Biochemist: The target is a DUF4440 domain-containing protein from Caenorhabditis elegans: MLVLRLFNTQKARLSQLPKASNEIVKDFISKLANAAGSRDKLSDCFTHDFQFFGCGYTVNKAPFVEKHLATPNPEPLIPKCSSFNGNDSKISFTASHQDGPRENIVDLVISREEKDSPWRLQSGKITNCP

The starting antibody Fv, numbered sequentially along each chain, is: VH: EVQLQESGPSLVKPSQTLSLTCSVTGDSVTRKAQSWIRKFPGNKLEYMGYISKNGRTGYHPSLKSRISITRDTSKNQYYLQLNSVTTEDTATYYCARSELVYWGQGTSVTVSS VL: DIVLTQSPATLSVTPGDSVSLSCRASQSIYGRLHWYQQKSHESPRLLIKYANQSFSGIPSRFSGSGSGTDFTLSINSVETEDFGMYFCQQEDDSTVTFGGGTKLEIK

Structural biologist: All structures, and all verdicts on whether a change helps, harms or preserves binding, are computed rather than measured.

Biochemist: What does HC S52N do in CDR-H2?

Structural biologist: Predicted binding is essentially unchanged, so the start remains the baseline. Asparagine, small and polar like serine, rests against the same target residue, Gln98. LC Asp93 gains a hydrogen bond to the target's Thr71, while packing around its Pro101 thins.

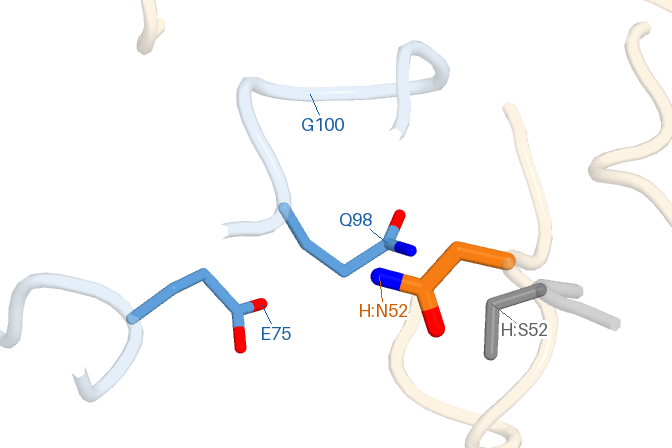
HC S52N, old side chain gray and new orange, with target Glu75, Gln98 and Gly100 in blue. Only one of the repeated predictions is pictured each time, with dashes for its possible hydrogen bonds; the description keeps to bonds found in a majority of the models.

Biochemist: And LC G31R/R32S in CDR-L1?

Structural biologist: That mutant is less likely to bind, by the model. LC Gly31 grazed the target's Tyr57 and LC Arg32 lay against it. Moving the long side chain one place may spoil that fit, but there is no reliable pose to check.

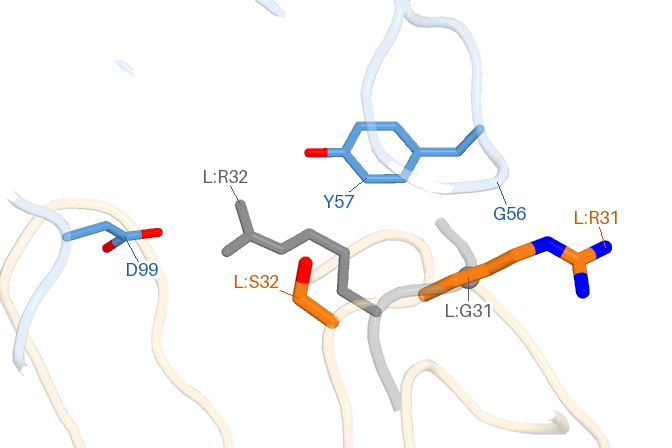
LC G31R/R32S with target Gly56, Tyr57 and Asp99.

Biochemist: What about HC L100E in CDR-H3?

Structural biologist: The model sees no real difference, and the baseline stays. Leucine touched the target's Pro101, whereas glutamate finds no stable partner, suggesting that this hydrophobic contact is dispensable.

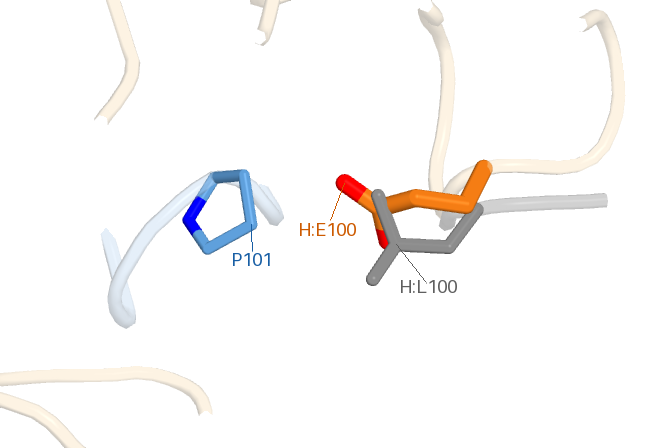
HC L100E with target Pro101.

Biochemist: How does LC V96L fare in CDR-L3?

Structural biologist: It is far more likely to bind, by the model, and becomes the baseline. Both side chains meet Pro101 in a target loop, but the longer leucine probably fits that nonpolar ring more snugly. LC Asp92 also trades packing on the target's Lys67 for a backbone hydrogen bond.

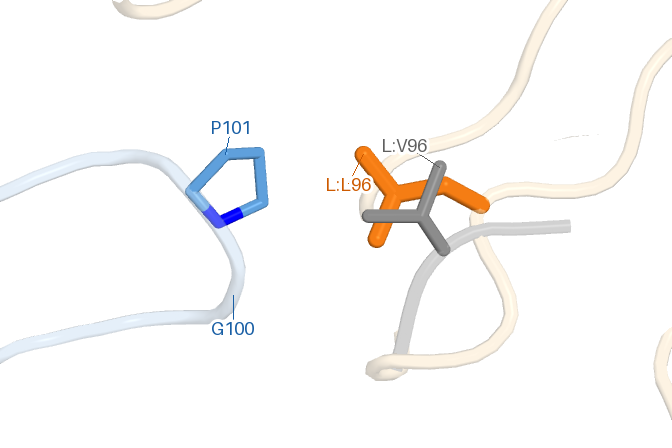
LC V96L with target Gly100 and Pro101.

Biochemist: Suppose we take HC R56K with LC Y30L?

Structural biologist: The model rates binding less likely. Lysine preserves the salt bridge to the target's Glu75, and leucine still covers its Tyr57 and Val59. Arginine's broader charged group or tyrosine's ring may fit better, but the contacts don't settle it.

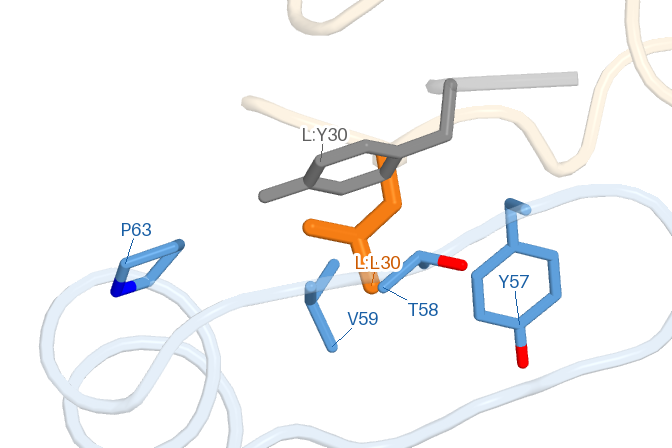
LC Y30L with target Tyr57, Thr58, Val59 and Pro63.

Biochemist: What happens with HC A33F/Y50T plus LC D92W?

Structural biologist: Binding becomes far less likely in the model, with no trustworthy pose. HC Ala33 sat against the target's Pro101, HC Tyr50 covered that loop and hydrogen-bonded to Glu75, and LC Asp92 paired with Lys67. Crowding, lost ring packing or lost charge could each contribute.

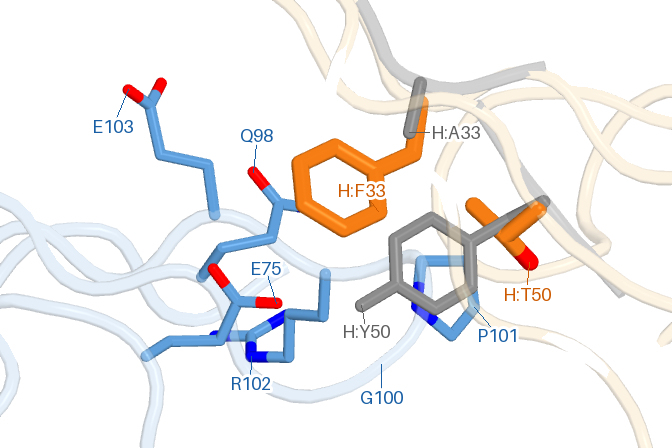
HC A33F/Y50T laid onto the baseline's pose, with target Glu75, Gln98, Pro101 and Arg102.

Biochemist: And HC S98G with LC E91D?

Structural biologist: This mutant is more likely to bind, by the model, and is the new baseline. Both substitutions shorten residues that only brush the target: HC 98 still skims Pro101, and LC 91 stays near Asp99 but leaves Arg102. These contacts don't explain the gain.

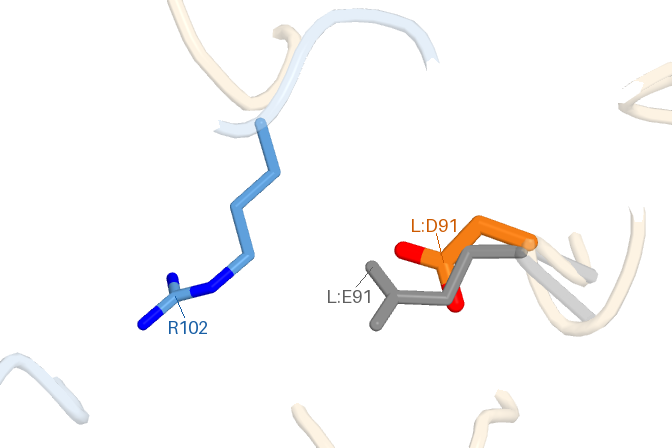
LC E91D with target Arg102.

Biochemist: What comes of LC G31D/Y50R?

Structural biologist: The predicted likelihood of binding falls sharply. LC Tyr50, in CDR-L2, spanned the target's Cys55, Tyr57 and Pro130; arginine keeps only Cys55, hydrogen-bonding to its backbone. LC Asp31 makes only glancing contacts, and LC Arg32 loses the target's Tyr57. This largely nonpolar patch probably suits a ring better than added charges.

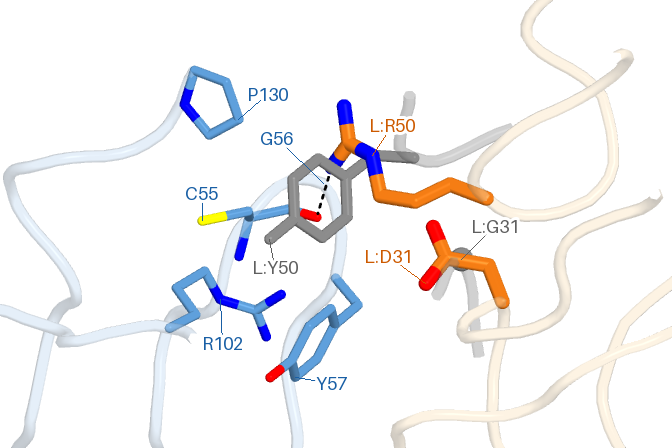
LC G31D/Y50R with target Cys55, Gly56, Tyr57 and Pro130.

Biochemist: How about LC Y50H/D92V?

Structural biologist: It is less likely to bind, according to the model. The smaller histidine reaches the target's Pro130 but misses Cys55 and Tyr57. Valine touches Lys67, on a target helix, without aspartate's salt bridge or the backbone hydrogen bond. Either loss could be responsible.

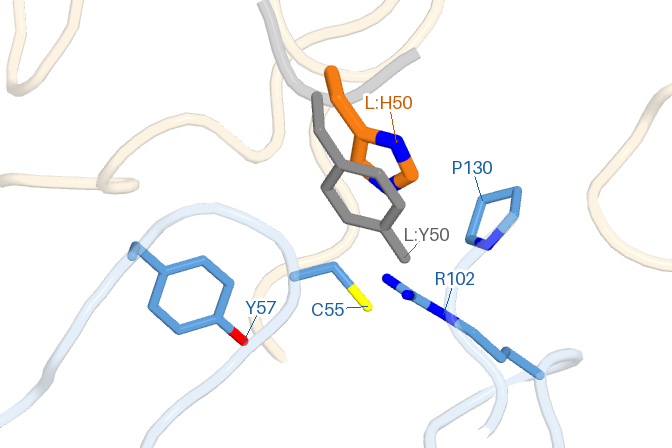
LC Y50H with target Cys55, Tyr57, Arg102 and Pro130.

Biochemist: And HC E99D with LC S94R?

Structural biologist: The model finds binding more likely, so both carry forward. The shorter aspartate retains the salt bridge to Arg102 on a target strand. LC Ser94 had no lasting contact, while arginine reaches the target's loop backbone at Pro72 and Asn73. That hydrogen bonding is a plausible cause, though neither substitution is isolated.

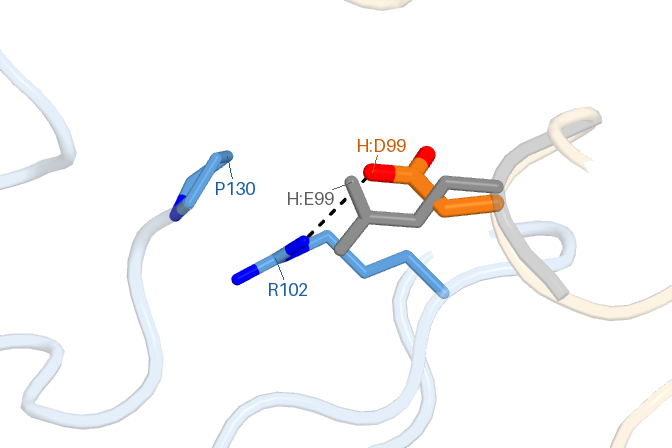
HC E99D with target Arg102 and Pro130.

Biochemist: What does HC N54R do?

Structural biologist: Binding is about as likely as before in the model, so the baseline stands. Asparagine had no steady partner; arginine reaches the target's Ile78, which offers its charge nothing.

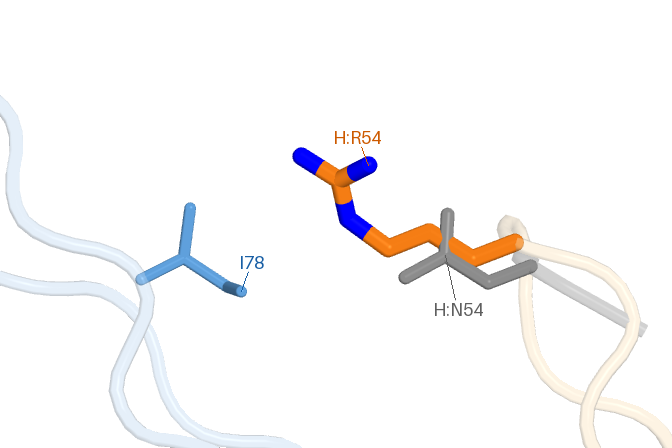
HC N54R with target Ile78.

Biochemist: And HC S52N/N54Y with LC G31A?

Structural biologist: Together they are more likely to bind, by the model, and form the next baseline. HC Asn52 leaves the target's Gln98 and hydrogen-bonds to Glu75, as HC Tyr50 stops doing so. HC Tyr54 and Lys53 now lean on Gln98, and LC Ala31 sets a methyl against the target's Tyr57. HC S52N was neutral alone earlier, so the gain may come from the other substitutions or the combination.

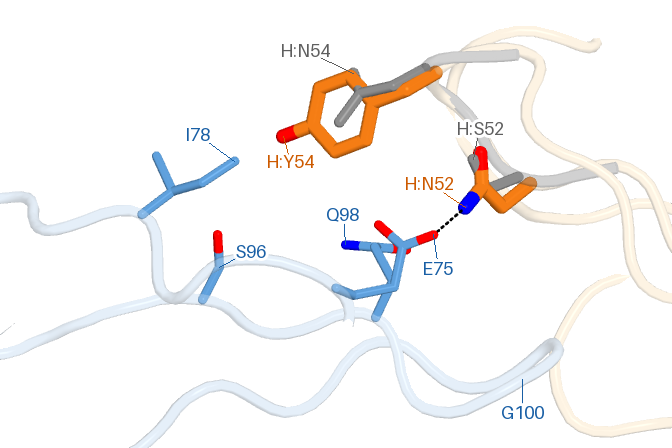
HC S52N/N54Y with target Glu75, Ile78, Ser96 and Gln98.

Biochemist: What about LC R32K?

Structural biologist: The prediction holds level, and arginine stays. Lysine still lies against the target's Tyr57, near the like-charged Lys67, but drops the salt bridge to Asp99. That bridge appears expendable.

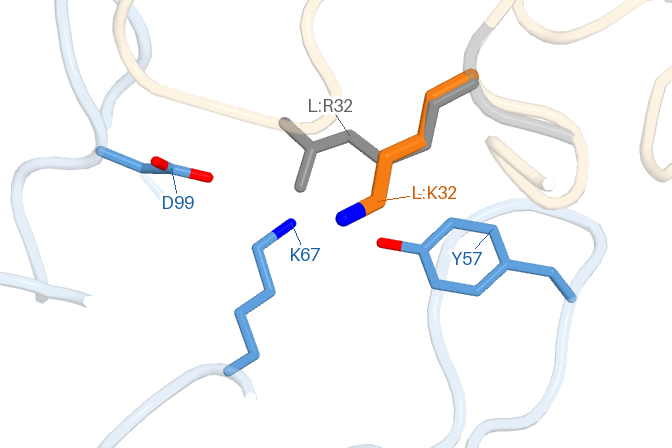
LC R32K with target Tyr57, Lys67 and Asp99.

Biochemist: How does HC Y50S/R56L with LC Y30F fare?

Structural biologist: By the model, it is much less likely to bind. Serine keeps the target's Pro101 but loses Gly100, and leucine cannot form the Glu75 salt bridge. The pose shifts: LC Phe30 leaves the target's Tyr57 for Pro63 and Lys67, and CDR-H2 lets go of Glu75 and Gln98. No single substitution can be blamed.

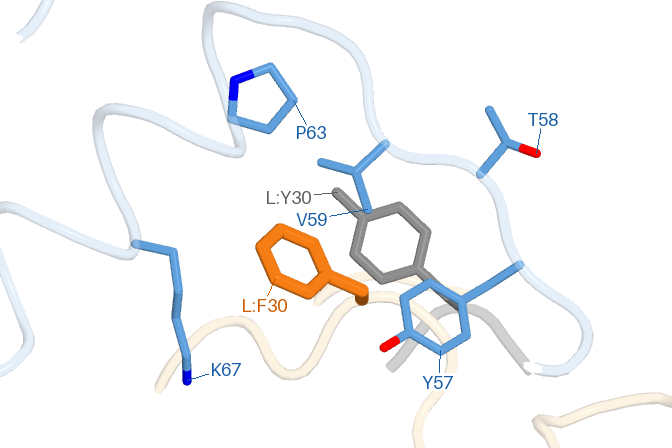
LC Y30F with target Tyr57, Val59, Pro63 and Lys67.

Biochemist: And HC D99M with LC R94V?

Structural biologist: Modelled binding becomes less likely. Methionine touches the target's Arg102 but cannot pair with its charge, and valine has no side-chain donor for the Pro72 and Asn73 backbone. Both polar links go, so their shares are unclear.

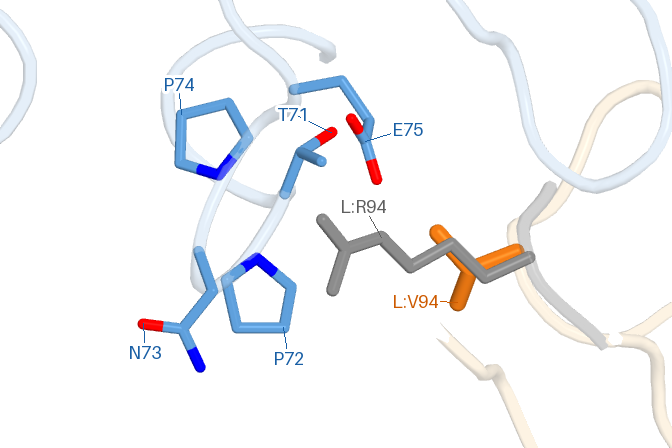
LC R94V with target Thr71, Pro72 and Asn73.

Biochemist: What about HC L100N with LC R32W?

Structural biologist: The mutant is far less likely to bind, the model says. HC 100 loses a faint touch on the target's Pro101. Tryptophan hydrogen-bonds to the target's Tyr57 and presses on Lys67, but gives up Asp99. Since earlier substitutions tolerated both losses, I suspect the rigid indole's bulk, though the contacts don't establish that.

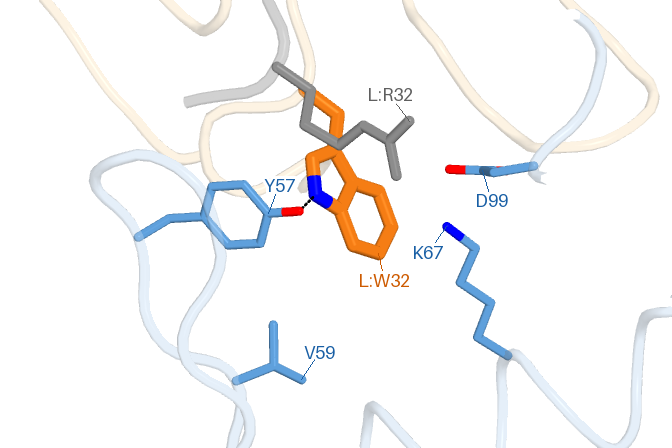
LC R32W with target Tyr57, Val59, Lys67 and Asp99.

Biochemist: Which design comes out best overall?

Structural biologist: The one carrying HC S52N/N54Y/S98G/E99D and LC G31A/E91D/S94R/V96L. Its predicted interface is confident, and the model rates it far more likely to bind than the start: VH: EVQLQESGPSLVKPSQTLSLTCSVTGDSVTRKAQSWIRKFPGNKLEYMGYINKYGRTGYHPSLKSRISITRDTSKNQYYLQLNSVTTEDTATYYCARGDLVYWGQGTSVTVSS VL: DIVLTQSPATLSVTPGDSVSLSCRASQSIYARLHWYQQKSHESPRLLIKYANQSFSGIPSRFSGSGSGTDFTLSINSVETEDFGMYFCQQDDDRTLTFGGGTKLEIK

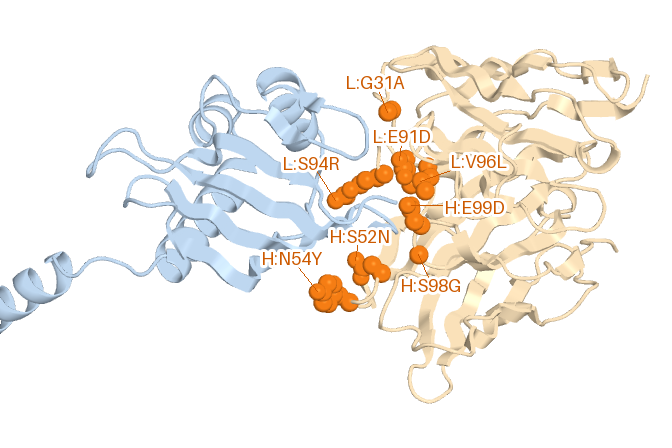
The final complex, target pale blue and binder pale orange, with side chains that differ from the start as orange spheres.

Biochemist: So what does this target want from a binder?

Structural biologist: The predictions favor close nonpolar packing around its Pro101, from HC Ala33, HC Tyr50 and especially LC Leu96, the only gain traced to one substitution. Around its Tyr57 they favor tyrosines at LC 30 and 50, a small residue at LC 31, and arginine or lysine at LC 32.

They also favor complementary polar partners: an acid at HC 99 for the target's Arg102, LC Asp92 for Lys67, HC Arg56 and Asn52 for Glu75, and LC Arg94 for the Pro72 and Asn73 backbone, with HC Tyr54 covering Gln98. These preferences are less certain because they come from combined substitutions. With that caveat, avoid replacing either chain's Tyr50, adding bulk at HC 33 or LC 32, putting a charge at LC 31, or exchanging the charged partners for hydrophobic residues.